The binder covers a largely polar, positively charged surface on a GCN5-related N-acetyltransferase from Alphaproteobacteria. Helices and loops both contribute to this patch, which mixes arginines and histidines with a few aromatic side chains. All structures and binding effects described here are computed predictions, not measurements.

Target sequence: MAADHLVQRWFALTREELPALAGARGWPVHLDHCFQRILLDHATGGPWRDTIASPAYRNASDEQLQQAIALGEQAIAGEQDMDRLNDKSLAWRGKRKGRTKRPGLS

Starting design, a 90-residue minibinder: NFKIFKSSEELMEKIFVEGEIDLEKFAKELLRRAKEKGIDPDIQYKIYRIYRLARKMNKGEISSRELSDLKSLVENFYDDHLDVLKELLQ

Modelled complex:
């Protein structure tokens, strides 16, 4: 289980800080669960549910959550490209960015 | 009793294309069961957000942006919380 301070940082990052920047930065996502998906997928090298039980904030190791937080902070600093991070997360999940044959999905 | 959805695509089809599932009523019932079973508060909040947007959809008051957000929330719930969904549907 992750330490309380990591969980608090995680929610501040994904619920407040990243969504607040999304419009100005032109990022492809703006919702907290989208940022959580992206960051946790990168921390686990694939769909995070393959290695972390739901909910992630209670079941991720300290190391996994620290890696996800660090990646989000790098995105804020402009050191990581949120568009490329999102593309990779979707690719691991078998989904295509911005185009799909599935009805009603973007 | 309850039929297990085979994919997020099937669930999305039944809600947003076919209209077979009334998402507002479905989410309201899921939230009631989640509270009863003591499901994690973060997951309950996701169900509540789905319920609120589904209610707007049924009223014809949902924006294009909000509809996109609703579809994203439903897909995320299936993809990342399927075990909870199955538990609530038993």
């Amino acid at each position: 289980m992750a330490a309380d301070h990591l969980v608090q940082r995680w929610f501040a990052l994904t619920r407040e800080e990243l969504p607040a920047l999304a419009g100005a930065r032109g990022w492809p996502v703006h919702l907290d669960h989208c940022f959580q998906r992206i960051l946790l997928d990168h921390a686990t090298g694939g769909p995070w549910r393959d290695t972390i039980a739901s909910p992630a904030y209670r079941n991720a190791s300290d190391e996994q959550l620290q890696q996800a937080i660090a990646l989000g902070e790098q995105a804020i600093a402009g050191e990581q490209d949120m568009d490329r991070l999102n593309d990779k997360s979707l690719a691991w999940r078998g989904k295509r960015k911005g185009r799909t044959k599935r009805p009603g999905l973007s | 009793n309850f039929k297990i959805f085979k994919s997020s695509e099937e669930l999305m089809e039944k809600i947003f294309v076919e209209g077979e599932i009334d998402l507002e009523k479905f989410a309201k019932e899921l939230l009631r069961r989640a509270k009863e079973k003591g499901i994690d508060p973060d997951i309950q909040y996701k169900i509540y957000r789905i319920y609120r947007l589904a209610r707007k959809m049924n009223k014809g008051e949902i924006s294009s942006r909000e509809l996109s957000d609703l579809k994203s929330l439903v897909e995320n719930f299936y993809d990342d919380h399927l075990d909870v969904l199955k538990e609530l549907l038993q």

The binder meets the target through helices 3 and 4 and the loop leading into helix 3. Each round applies a set of swaps to the template, the best design so far, and is judged against it.

Round 1 tests E9K+R49L+L73F+N76E, and predicted affinity is lower. In the template, binder R49 on helix 3 forms a salt bridge with target D32, while L73 and N76 on helix 4 rest against target H33. Binder E9 has no stable partner. Leucine cannot replace the salt bridge, and phenylalanine may crowd the histidine, but the variant cannot be placed reliably on the target, so neither explanation is established.

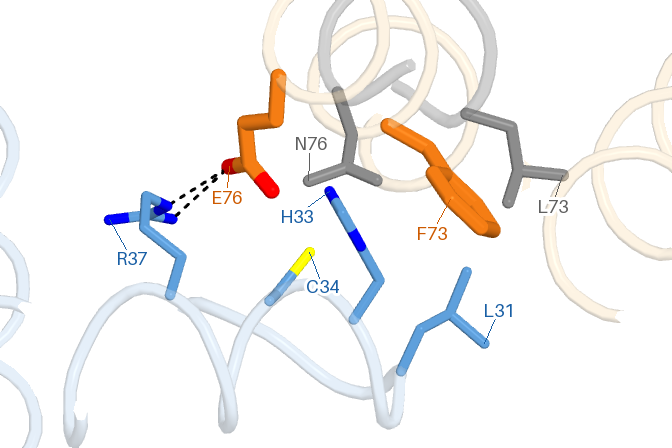
Binder swaps N76E and L73F near target L31, H33, C34 and R37, with old side chains in gray, new ones in orange and target residues in blue. These views use one predicted model apiece and draw its polar contacts as dashes; only those that persist from model to model count as bonds in the text.

Round 2, M12L+G19N+R65E+H81E, is predicted to impair binding severely. Binder M12 and G19 make no lasting contact, whereas on helix 4, R65 lies against target H30 and H81 hydrogen-bonds to target S54. No dependable binding mode emerges for the variant. The glutamates are the likelier culprits because they replace interface residues, in one case reversing a charge.

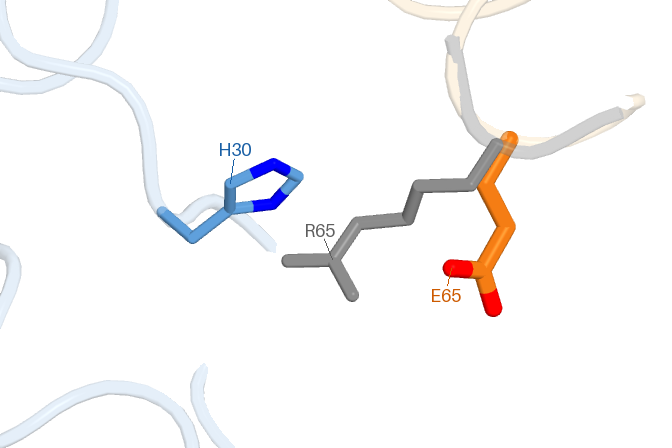
Binder swap R65E beside target H30, with the variant overlaid on the template's pose.

Round 3 introduces D42E+L73M, which is expected to enhance affinity. On helix 3, E42 does what aspartate did, packing against target F11 and Y57 and pairing with target R15. Its extra methylene may let the carboxylate reach the arginine more comfortably. On helix 4, M73 only grazes target L31 and H33, where leucine sat firmly against H33. The contacts do not reveal which swap helps, and both enter the template.

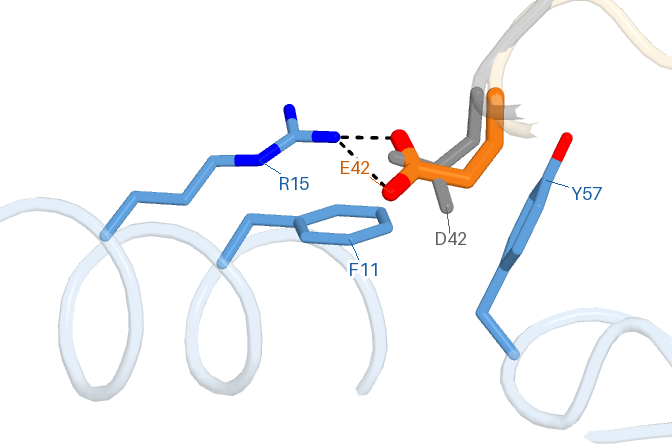
Binder swap D42E among target F11, R15 and Y57.

With R49M+E75A in round 4, predicted affinity is much lower. Each swap removes a charge used in a salt bridge: binder R49 pairs with target D32, and binder E75, on helix 4, with target K95. The variant's position is uncertain, but losing charge pairing on both helices at once is a plausible cause.

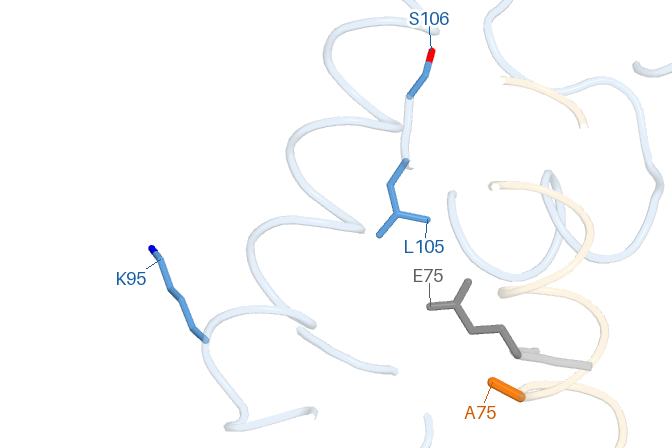
Binder swap E75A near target K95, L105 and S106.

Round 5 tries E42Q+K46R on helix 3 and is expected to reduce affinity. Binder Q42 still lies against target F11 and Y57, but offers target R15 a hydrogen bond in place of a salt bridge. Binder R46 presses on target H33, which lysine only brushed. That histidine also gains packing from binder M73 and trades a hydrogen bond with binder S72 for one with N76, while binder D80 loses its bridge to target R93. The added packing apparently fails to make up for the lost charge pairs.

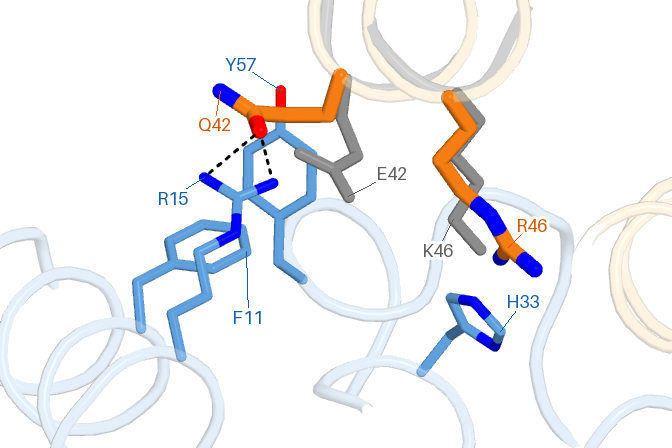
Binder swaps E42Q and K46R with target F11, R15, H33 and Y57.

In round 6, I43Q+Y45D+K46S+R65Q is predicted to impair binding greatly. The template's I43 makes a nonpolar contact with target P55, and its R65 both packs against and hydrogen-bonds to target H30. Binder Y45 and K46 lightly touch target R15 and H33, respectively. Glutamine may suit the proline ring less well than isoleucine does, but without a trustworthy model of the complex the swaps cannot be told apart.

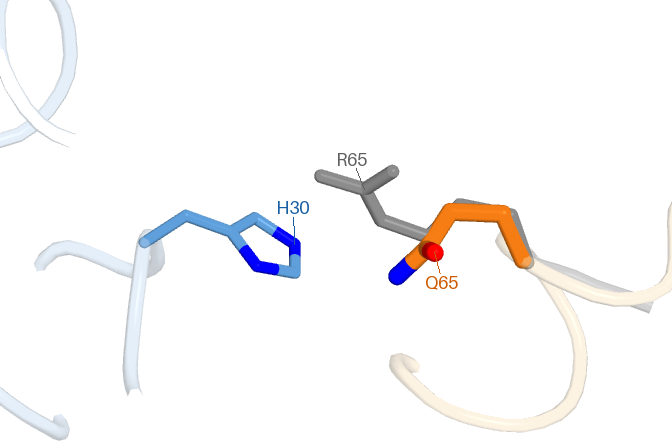
Binder swap R65Q next to target H30, superimposed on the template's pose.

Round 7 brings E13Y+R49Y, and predicted affinity is lower. On helix 1, Y13 reaches target R102, where glutamate had no regular partner. Binder V17 also settles against target G104 and L105, and binder N76 gains a hydrogen bond to target H33. Binder Y49, however, gives up the bridge to target D32 and finds nothing in return. This suggests that a well-placed charge pair can be worth more than extra contact with the target's C-terminal tail.

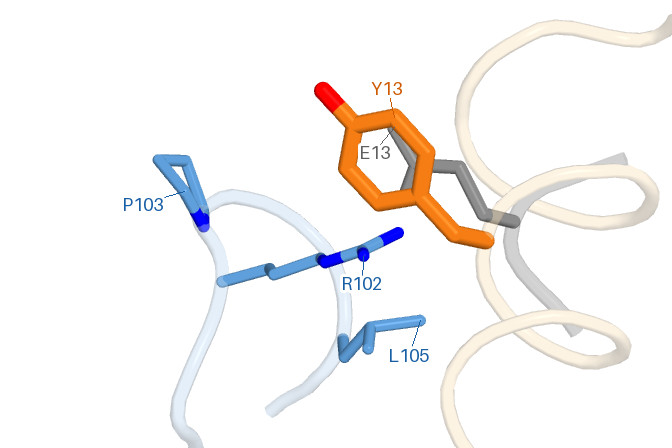
Binder swap E13Y alongside target R102, P103 and L105.

Round 8 combines E9F+R65V+D69M+D83P and is expected to reduce affinity sharply. In the template, R65 and D69 hydrogen-bond to target H30, D69 also leans on target L31, and D83 pairs with the target's R49. Binder E9 remains unengaged. The new side chains on helix 4 cannot reproduce these polar interactions, and proline may distort the helix, although no reliable bound structure is available to show this.

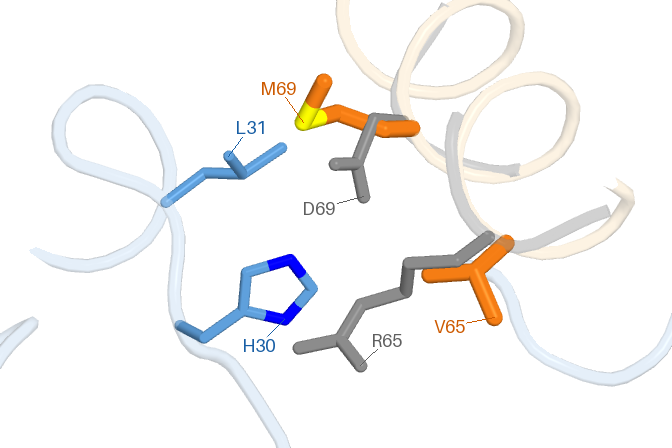
Binder swaps D69M and R65V by target H30 and L31, overlaid on the template's pose.

For K3P+M12L, in round 9, predicted affinity is lower. Binder position 3, in the N-terminal loop, has no persistent contact as either lysine or proline. On helix 1, leucine loses the glancing contact of M12 with target L105. So small a difference does not readily explain the result.

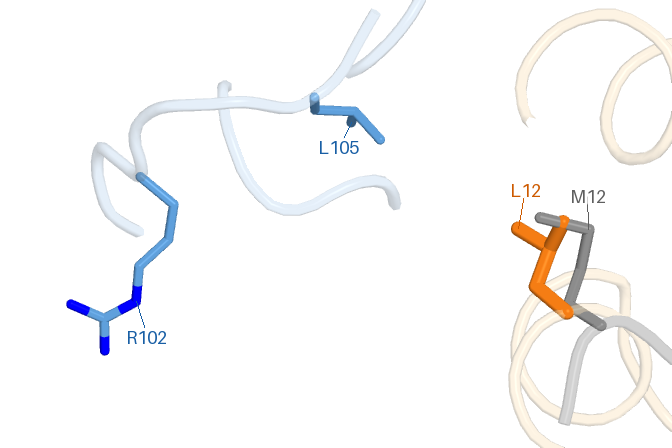
Binder swap M12L near target R102 and L105.

Round 10, E9Y+D69F, is predicted to impair binding heavily. Binder E9 has no regular contact to lose, so suspicion falls on D69 and its place against target H30 and L31. Phenylalanine might seem a good neighbor for leucine, but it is bulky and cannot keep the hydrogen bond to histidine. How the variant would sit is unresolved.

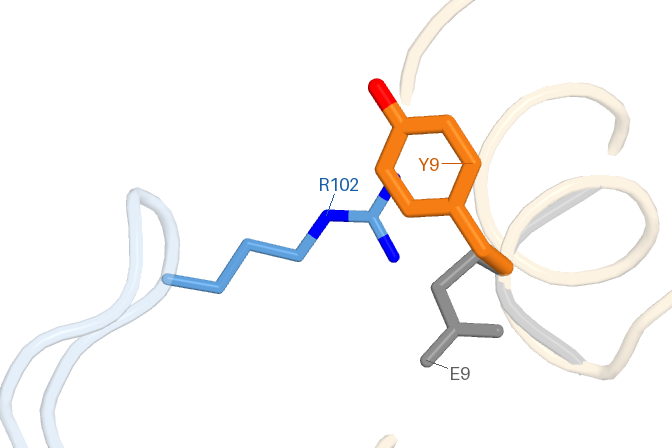
Binder swap E9Y and target R102, with the variant set onto the template's pose.

Round 11 makes the swaps S72A+D79E on helix 4, and predicted affinity is far lower. Alanine lacks the hydroxyl through which binder S72 hydrogen-bonds to target H33, and only skims target L31 and H33. Binder E79 keeps the bridge to target K95 and adds one to R93, while binder M73 gains packing and N76 a hydrogen bond at target H33. The missing hydroxyl or the longer acid could be responsible, but the contacts alone would not suggest so large a loss.

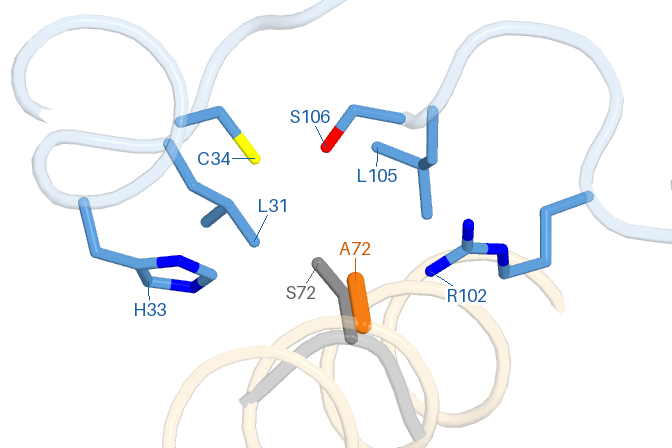
Binder swap S72A amid target L31, H33, C34, R102, L105 and S106.

In round 12, S68V+D69I is expected to reduce affinity greatly. The template's S68 hydrogen-bonds to the backbone of target G104, and its D69 to target H30. Valine and isoleucine side chains can do neither, and their β-branching is also less favorable in a helix. The variant has no convincing placement, as with the other nonpolar replacements of D69.

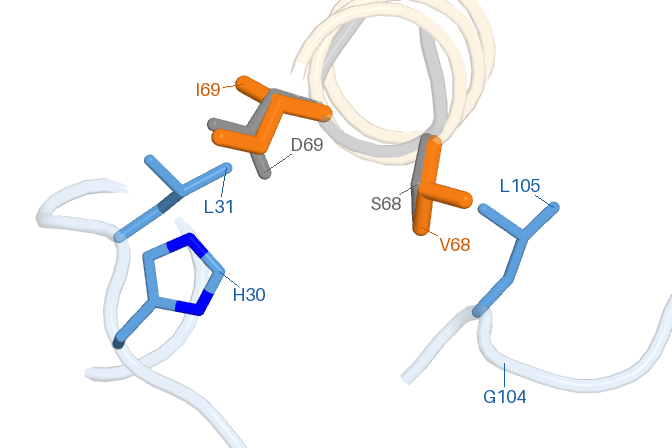
Binder swaps D69I and S68V with target H30, L31, G104 and L105, superimposed on the template's pose.

Round 13 applies M12Q+E18K to helix 1, and predicted affinity is higher. Neither new residue holds a contact with the target, and the faint touch of binder M12 on target L105 disappears. The interface therefore offers no explanation, and an effect on the binder's own fold is only a possibility. Both swaps are carried forward.

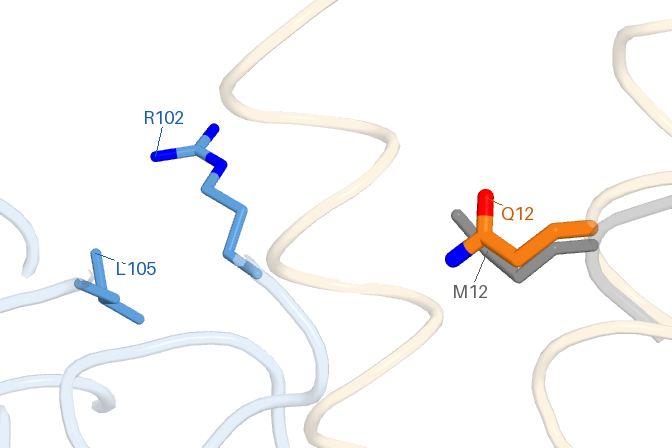
Binder swap M12Q near target R102 and L105.

Round 14, K3P+I4L+F5P+K46H, is predicted to improve binding. On helix 3, K46 merely brushed target H33 and Q36, whereas H46 packs against H33 and hydrogen-bonds to it. A compact ring that can donate or accept a hydrogen bond plausibly suits this site better than a flexible lysine. The N-terminal loop residues engage the target neither before nor after, but may contribute indirectly. All four swaps join the template.

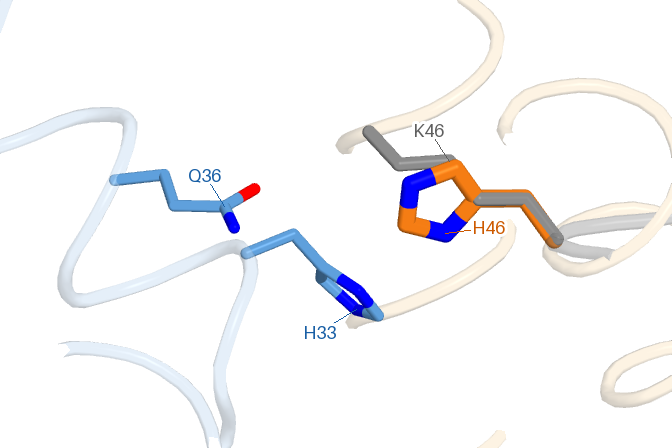
Binder swap K46H facing target H33 and Q36.

Round 15 tests S68A+M73L, and predicted affinity is essentially unchanged. Binder S68 has no steady partner in this template, and alanine just touches target P103. Restoring leucine at binder position 73 moves its packing from target L31 to H33, and binder S72 gains a backbone hydrogen bond with H33. Both positions seem to tolerate these modest changes, and the template stays as it is.

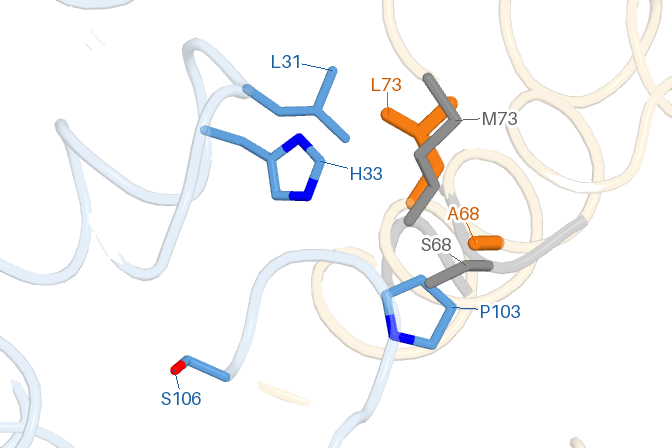
Binder swaps M73L and S68A with target L31, H33, P103 and S106.

In round 16, R65N+D80P is expected to reduce affinity drastically. Binder R65 rests on target H30. Binder D80 packs against and hydrogen-bonds to target W48, makes a backbone hydrogen bond with target R49, and bridges to target R93. Proline removes that carboxylate and may bend helix 4, while asparagine may be too short to reach H30. Both remain inferences, since the variant cannot be positioned with confidence.

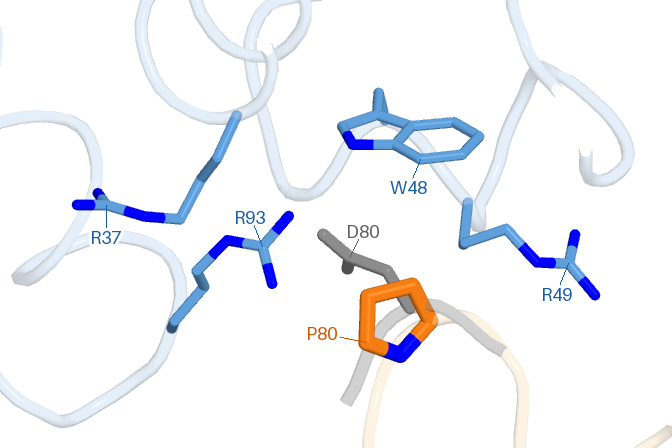
Binder swap D80P among target R37, W48, R49 and R93, overlaid on the template's pose.

The best design is the template from round 14, which carries K3P+I4L+F5P+M12Q+E18K+D42E+K46H+L73M. Its predicted affinity is much higher than that of the starting design, and its interface is modelled with confidence.

Final sequence: NFPLPKSSEELQEKIFVKGEIDLEKFAKELLRRAKEKGIDPEIQYHIYRIYRLARKMNKGEISSRELSDLKSMVENFYDDHLDVLKELLQ

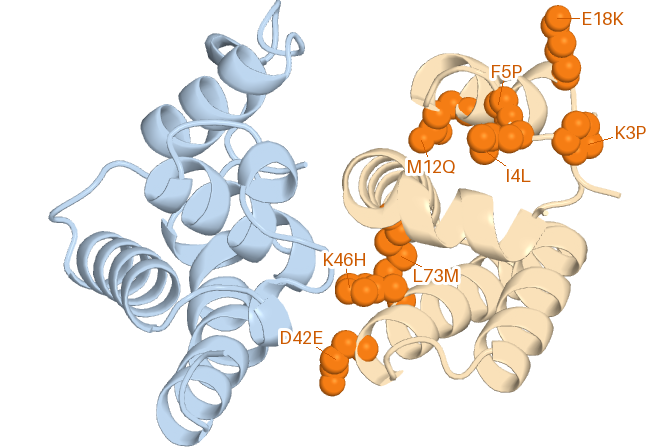
The whole final complex, with the target in pale blue, the binder in pale orange and side chains that differ from the start as orange spheres.

Against this target, the predictions favor a binder that meets the basic surface with acids. Binder D40 pairs with target R58, E42 with target R15, E75 and D79 with target K95, D80 with target R93, and D83 with target R49. The charges are reversed at binder position 49, where arginine is preferred opposite target D32. Around target H30, L31 and H33, the favored binder residues are histidine at 46, arginine at 65, aspartate at 69, serine at 72 and asparagine at 76, with methionine or leucine at 73. Binder I43 supplies nonpolar packing against target P55, Y45 lies along target R15, and H81 hydrogen-bonds to target S54.

The predictions disfavor neutralizing the salt bridges, making binder position 69 nonpolar, putting proline into helix 4, or trading a charge pair for contact with the target's tail. Even conservative swaps such as S72A+D79E can be costly. Because every swap is tested alongside others, these preferences are best supported where the pattern recurs, at binder positions 49, 65 and 69.